Side-chain changes in a nanobody against an EthD domain-containing protein

Target, an EthD domain-containing protein from Chloroflexota: MVKVIALYRVPLDPEAFERWYVQHLARIERIPHLRRVEVSRIWGTPAGASPFHLMVEMYFEDRAALEAALRSPEAAEASADLARAMAGQVLVMFADAFEEERSVGG

Starting nanobody: QVQLQESGGGLVQAGGSLRLSCTTSGRNVRLLFVSWFRQAPGEEREFVGAIVADGDYIDYADSVKGRFTISRDNAKNTFYLQMNSLKTEDTAVYYCAARVLDLGTGFAFKRYWGQGTQVTVSS

Predicted structure:
Amino acid sequence: MVKVIALYRVPLDPEAFERWYVQHLARIERIPHLRRVEVSRIWGTPAGASPFHLMVEMYFEDRAALEAALRSPEAAEASADLARAMAGQVLVMFADAFEEERSVGG
Amino acid sequence: QVQLQESGGGLVQAGGSLRLSCTTSGRNVRLLFVSWFRQAPGEEREFVGAIVADGDYIDYADSVKGRFTISRDNAKNTFYLQMNSLKTEDTAVYYCAARVLDLGTGFAFKRYWGQGTQVTVSS
């Protein structure tokens, strides 16, 4: 599996962020080849408060599926919406996702 | 916790119409948006359309734009998918899905799925 990670900073205006994000997530659901979306609400670090509020992980079967999705008009619309609303407030990253199983008898 | 129940599926001839319903229920939640998806055998689940629960945002997949309409009845907690000018390629299991803020646990953006309803379009 591969994934796109969107990591959102703590918003200055939480209500404005929520209104935007609800519509943004609805746009994300149109993206072809998208297998799963995980949304994590960040509430702290071992050192205290976190500068990040929300992490969204969007899963695809493989890099070819992600590349096909990124070429779609649906992904272009979502990316443009993100750039307009969240410039400087979100980090976007691509990653390979590996699941490690616990060994038997361990 | 939210429950979704689809109804209104069935067999219809090409060119015909069907209306699907998605009734939502749950305590201590705020509904954010409802989406419709469909899945034909051997295919990925495909986005059909979405409606924001609070506001005027409605969106459709290009393959259904102009033929399908999403609406809501807030008094009945029900969302509708009106499907007109049906084609054989519209044959699928149709699912509604809801994104919610769970007011009791603080989980924002959790998604719940209905069980699906079969739509079969014959030529």

The target site centres on a helical stretch from Glu18 to Arg30, alongside strand residues Val37, Val39 and Arg41. All structures and effects on binding here are computed predictions rather than measurements. Numbering is sequential along each chain, and every change is to the binder.

Round 1. Imagine a binder that differs from the start only by phenylalanine 33 to leucine and phenylalanine 109 to arginine. How would its affinity compare?

Prediction: Higher, making it the running best. In CDR1, Leu33 covers the target's Leu25, Ala26 and Glu29, as the larger ring does. In CDR3, Arg109 keeps contact with target Val39 but trades Tyr21 for a salt bridge to Glu18, which the binder's Arg30 releases. Binder Val52 also gains contact with target Val22, and binder Tyr57 a hydrogen bond to Arg27. This round cannot separate the two changes.

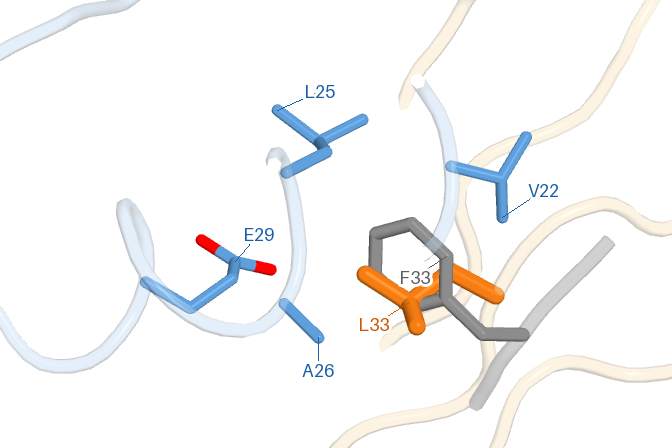
Phenylalanine 33 (gray) to leucine (orange), with target Val22, Leu25, Ala26 and Glu29 in blue. In every panel, a dashed line is a polar contact in that particular model; the text goes by what most predictions agree on, which may be fewer bonds.

Round 2. Do arginine 99 to aspartate and leucine 101 to valine together affect binding?

Prediction: They seem to, weakening it greatly. In CDR3, Arg99 lies against target Leu25 and pairs with Glu29, while Leu101 has no lasting partner. The variant cannot be placed reliably, but an acid facing Glu29 plausibly turns attraction into repulsion.

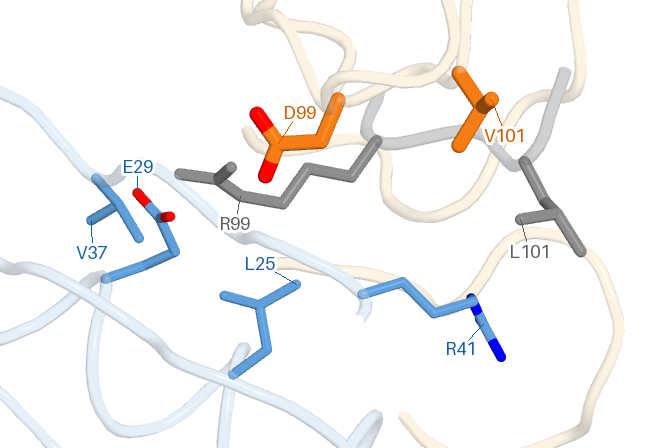
Arginine 99 to aspartate and leucine 101 to valine, with target Leu25, Glu29, Val37 and Arg41.

Round 3. How does binding shift, if at all, with tyrosine 57 to asparagine?

Prediction: It shifts downward. Tyr57 in CDR2 spans the target's Gln23, Ala26 and Arg27, hydrogen bonding to the last. The variant's bound arrangement is uncertain; asparagine may be too small to cover this surface.

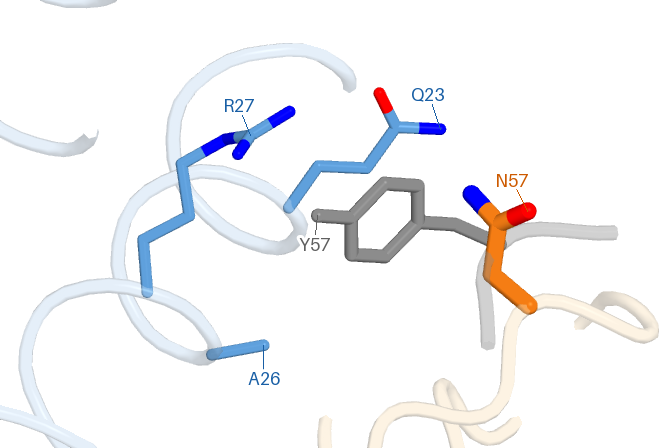
Tyrosine 57 to asparagine, with target Gln23, Ala26 and Arg27.

Round 4. True or false: tyrosine 57 to leucine makes a weaker binder?

Prediction: True. Leucine offers hydrophobic bulk but neither ring nor hydroxyl, and again no dependable complex emerges. Both replacements suggest that a broad aromatic face suits this part of the helix.

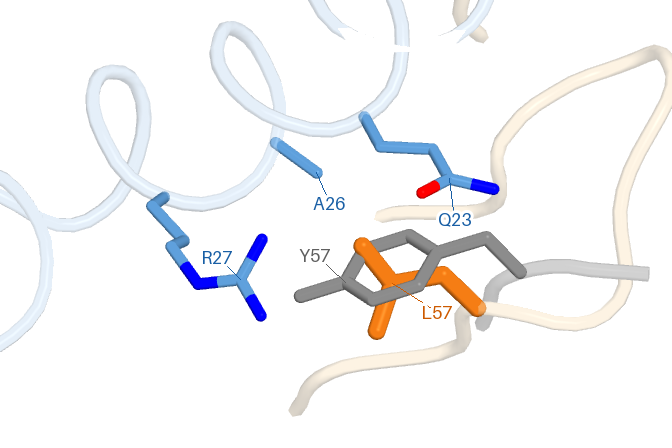
Tyrosine 57 to leucine, with target Gln23, Ala26 and Arg27.

Round 5. Would the aspartate 59 to tyrosine variant outcompete the running best?

Prediction: No, plausibly it would lose. Asp59 in CDR2 rests against the target's Arg30 in a salt bridge. Tyrosine's placement is unclear, but a neutral ring cannot supply that charge pairing, which may explain the loss.

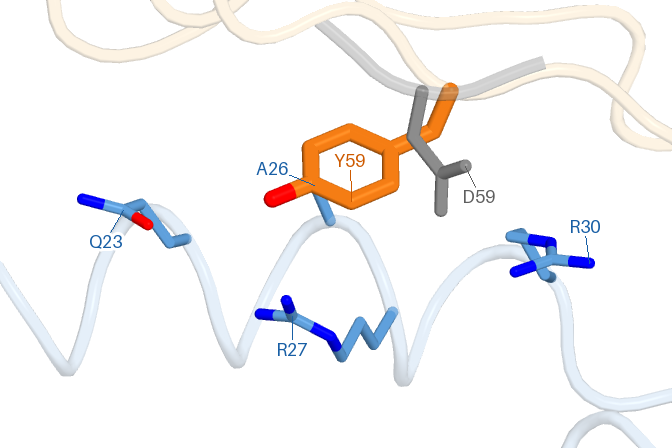
Aspartate 59 to tyrosine, with target Gln23, Ala26, Arg27 and Arg30.

Round 6. Imagine changing only leucine 32 to valine. How would affinity compare?

Prediction: Lower than the running best. Leu32 in CDR1 touches target Val22. Valine is also hydrophobic but shorter, so it may fail to reach, though there is no trustworthy model to confirm this.

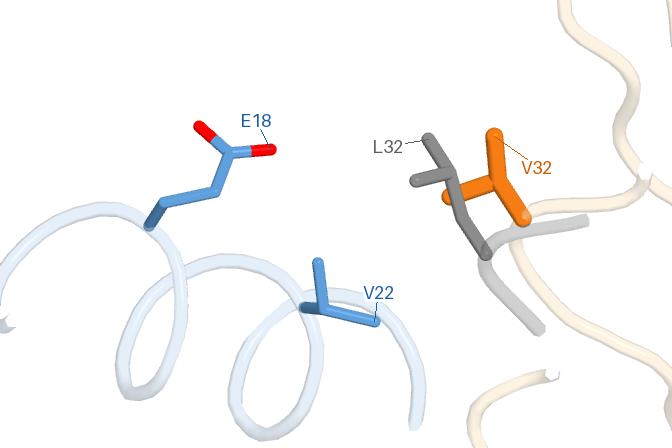
Leucine 32 to valine, with target Glu18 and Val22.

Round 7. Does arginine 99 to tryptophan affect binding?

Prediction: It seems to: binding improves, and the change is kept. Trp99 gives up the salt bridge to target Glu29, retains Leu25, and reaches Val37 and Val39 on the strand. Elsewhere, binder Val52 loses contact with target Gln23, and binder Tyr57 its hydrogen bond to Arg27. Burying a large ring on this hydrophobic patch apparently outweighs those losses.

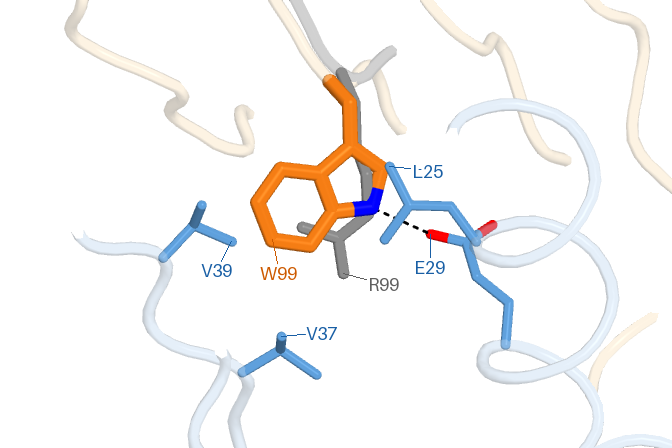
Arginine 99 to tryptophan, with target Leu25, Glu29, Val37 and Val39.

Round 8. How does binding shift, if at all, with alanine 50 to isoleucine and arginine 111 to leucine?

Prediction: It shifts sharply downward. Ala50 in CDR2 grazes target Ala26, and Arg111 in CDR3 forms a salt bridge with target Glu29. Isoleucine may crowd the helix, while leucine removes the charge. The variant's geometry is unresolved, and either change could be responsible.

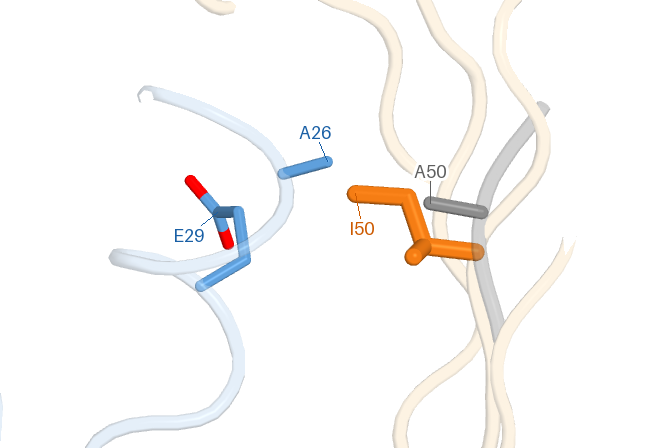
Alanine 50 to isoleucine, with target Ala26 and Glu29.

Round 9. True or false: valine 52 to threonine plus phenylalanine 107 to arginine makes a weaker binder?

Prediction: False, it becomes stronger, and both changes join the running best. Thr52 in CDR2 sits against target Val22 as valine does, and Arg107 in CDR3, like phenylalanine, only brushes target Arg41. The contacts do not explain the gain.

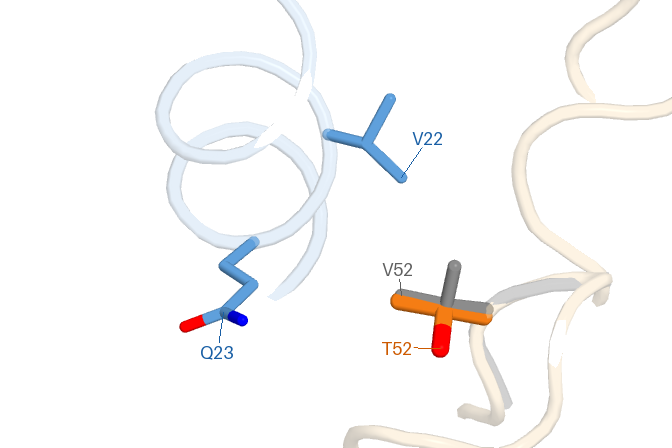
Valine 52 to threonine, with target Val22 and Gln23.

Round 10. Would the leucine 33 to phenylalanine variant outcompete the running best?

Prediction: No, plausibly it would lose by a wide margin. Both side chains meet target Leu25, Ala26 and Glu29, so the partners alone give no reason; the rigid ring may fit less comfortably. This reversal isolates position 33 and supports leucine in the present background.

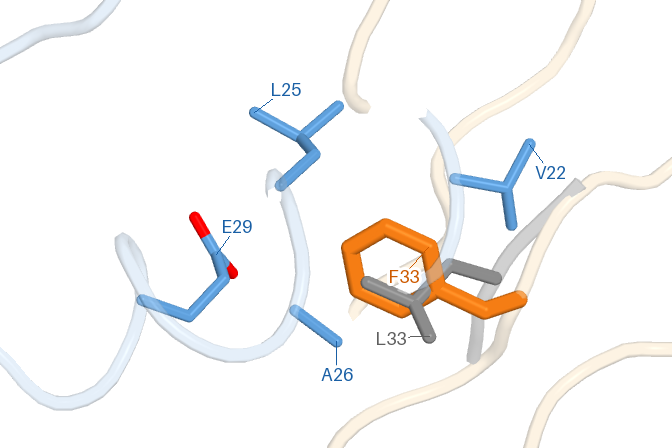
Leucine 33 to phenylalanine, with target Val22, Leu25, Ala26 and Glu29.

Round 11. Imagine the running best with threonine 52 to valine and glycine 106 to alanine. How would affinity compare?

Prediction: Roughly unchanged, so neither change is kept. Val52 preserves contact with target Val22. In CDR3, Gly106 scarcely meets target Arg41, whereas Ala106 makes a backbone hydrogen bond to it. An added bond need not bring a net gain.

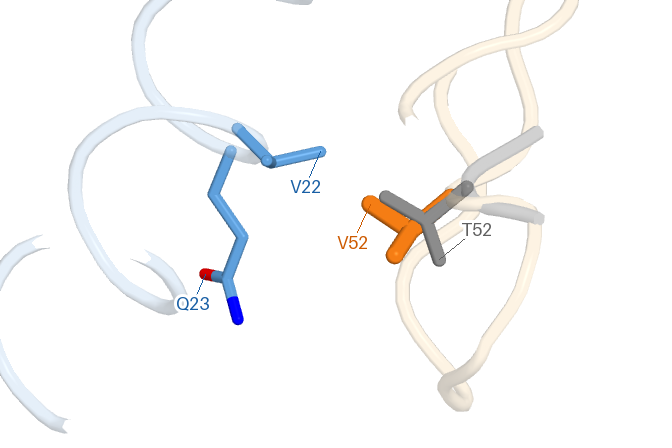
Threonine 52 to valine, with target Val22 and Gln23.

Round 12. Does arginine 109 to glutamine affect binding?

Prediction: It seems to: binding improves, giving a new running best. Gln109 loses the salt bridge to target Glu18 but keeps Val39, settles against Tyr21, and hydrogen bonds to Tyr21 and Arg41. A neutral amide can both donate and accept hydrogen bonds, which probably suits a spot beside positive Arg41. Meanwhile, binder Thr52 gains target Gln23, and binder Glu44 loses a hydrogen bond to the backbone of target His33.

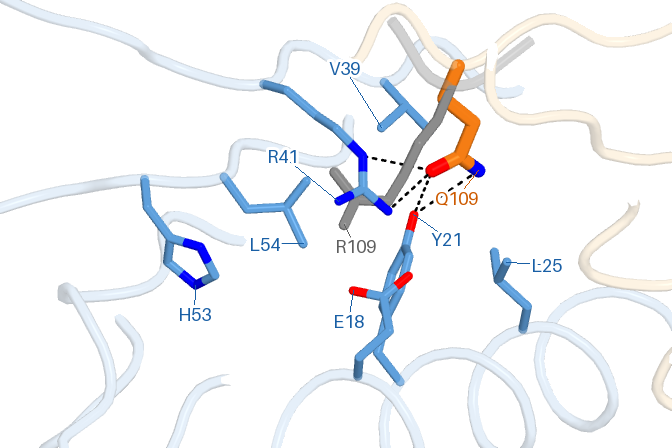
Arginine 109 to glutamine, with target residues including Glu18, Tyr21, Val39 and Arg41.

Round 13. How does binding shift, if at all, with threonine 52 to glycine?

Prediction: It shifts downward. Thr52 covers target Val22 and Gln23, while glycine hardly reaches Val22. The target's Arg30 also loses its packing with binder Asp59 and its salt bridge with binder Asp62, although Asp62 moves clear of the like-charged target Glu74. Removing the side chain may loosen this whole flank.

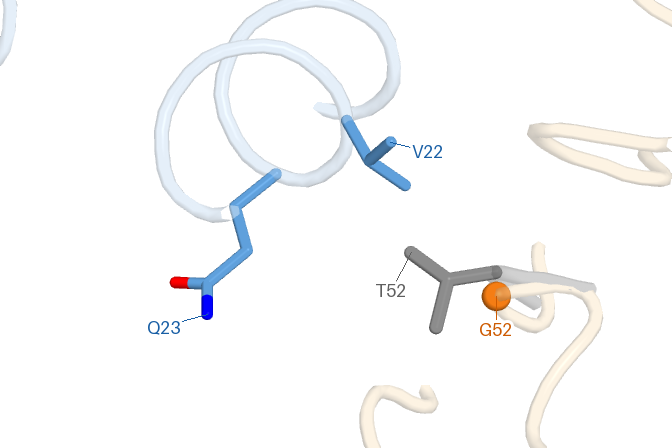
Threonine 52 to glycine, with target Val22 and Gln23.

Round 14. True or false: tyrosine 57 to phenylalanine plus tryptophan 99 to phenylalanine makes a weaker binder?

Prediction: True. Phe57 retains target Gln23, Ala26 and Arg27. Phe99 holds target Leu25 and Val37 but exchanges Val39 for Glu29. Poorer coverage of the hydrophobic patch is a likely cause, though the missing hydroxyl at 57 may contribute.

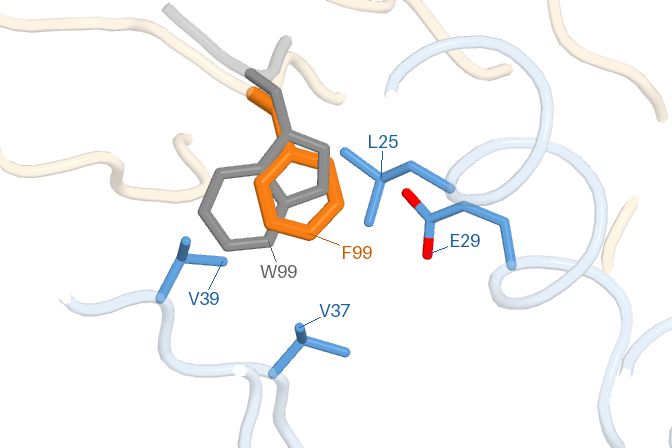
Tryptophan 99 to phenylalanine, with target Leu25, Glu29, Val37 and Val39.

Round 15. Would a variant with leucine 33 to aspartate and arginine 111 to histidine outcompete the running best?

Prediction: No, plausibly it would fall far behind. Leu33 lies over target Leu25, Ala26 and Glu29, and binder Arg111 pairs with that same glutamate. The new contacts are uncertain, but aspartate would bring an acid near Glu29 just as mostly neutral histidine removes its positive partner.

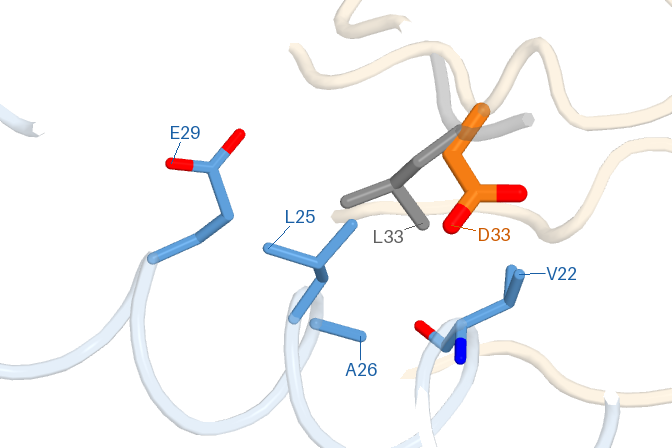
Leucine 33 to aspartate, laid onto the earlier design's pose, with target Val22, Leu25, Ala26 and Glu29.

Round 16. Imagine the running best with threonine 52 to isoleucine and lysine 110 to tyrosine. How would affinity compare?

Prediction: Lower. Ile52 keeps target Val22 and Gln23, and neither residue at CDR3 position 110 engages the target consistently. Binder Glu44 regains its bond to the backbone of target His33, while binder Asp62 parts from target Arg30 and Glu74. The lost salt bridge to Arg30 may matter, but the changed residues' own contacts offer no explanation.

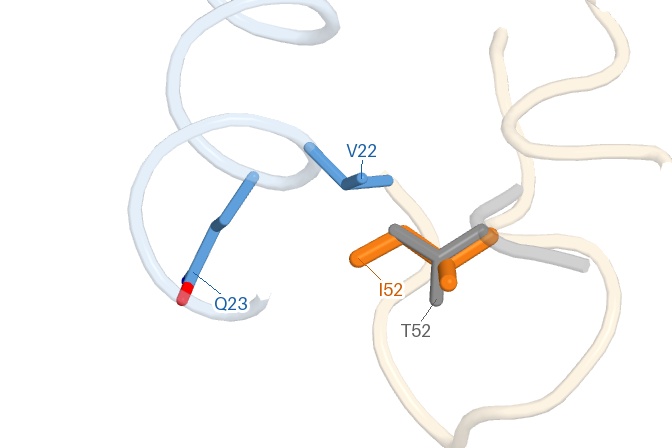
Threonine 52 to isoleucine, with target Val22 and Gln23.

The best design overall comes from round 12 and differs from the start by carrying Leu33, Thr52, Trp99, Arg107 and Gln109. It is predicted to bind far better than the start, with a confidently modelled interface.

Its sequence: QVQLQESGGGLVQAGGSLRLSCTTSGRNVRLLLVSWFRQAPGEEREFVGAITADGDYIDYADSVKGRFTISRDNAKNTFYLQMNSLKTEDTAVYYCAAWVLDLGTGRAQKRYWGQGTQVTVSS

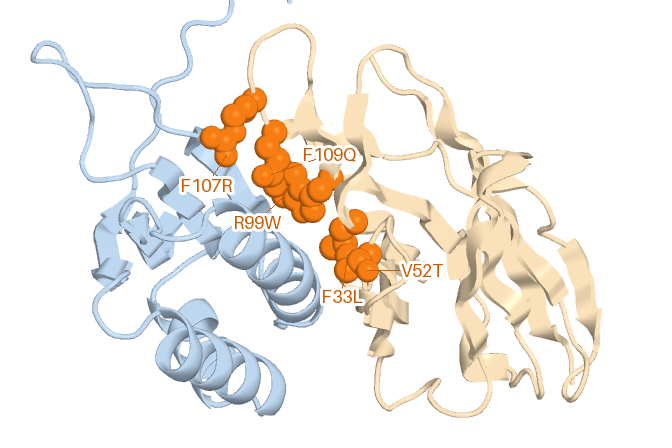
The final complex, with the target pale blue, the binder pale orange, and side chains that differ from the start as orange spheres.

Against this target, the predictions favor a binder with leucine at 33 on the helix, tryptophan at 99 across the target's Leu25, Val37 and Val39, and glutamine at 109 beside its Tyr21 and Arg41. They also favor leucine at 32, a compact branched residue at 52 and an aromatic ring at 57. Charge pairs appear worth keeping: binder Asp59 with target Arg30 and, on the evidence of paired changes only, binder Arg111 with target Glu29. The predictions disfavor phenylalanine at 33 and trimming the side chains at 32, 52 or 57. Less certainly, they warn against bulk at 50 and acids at 33 or 99, close to the target's Glu29.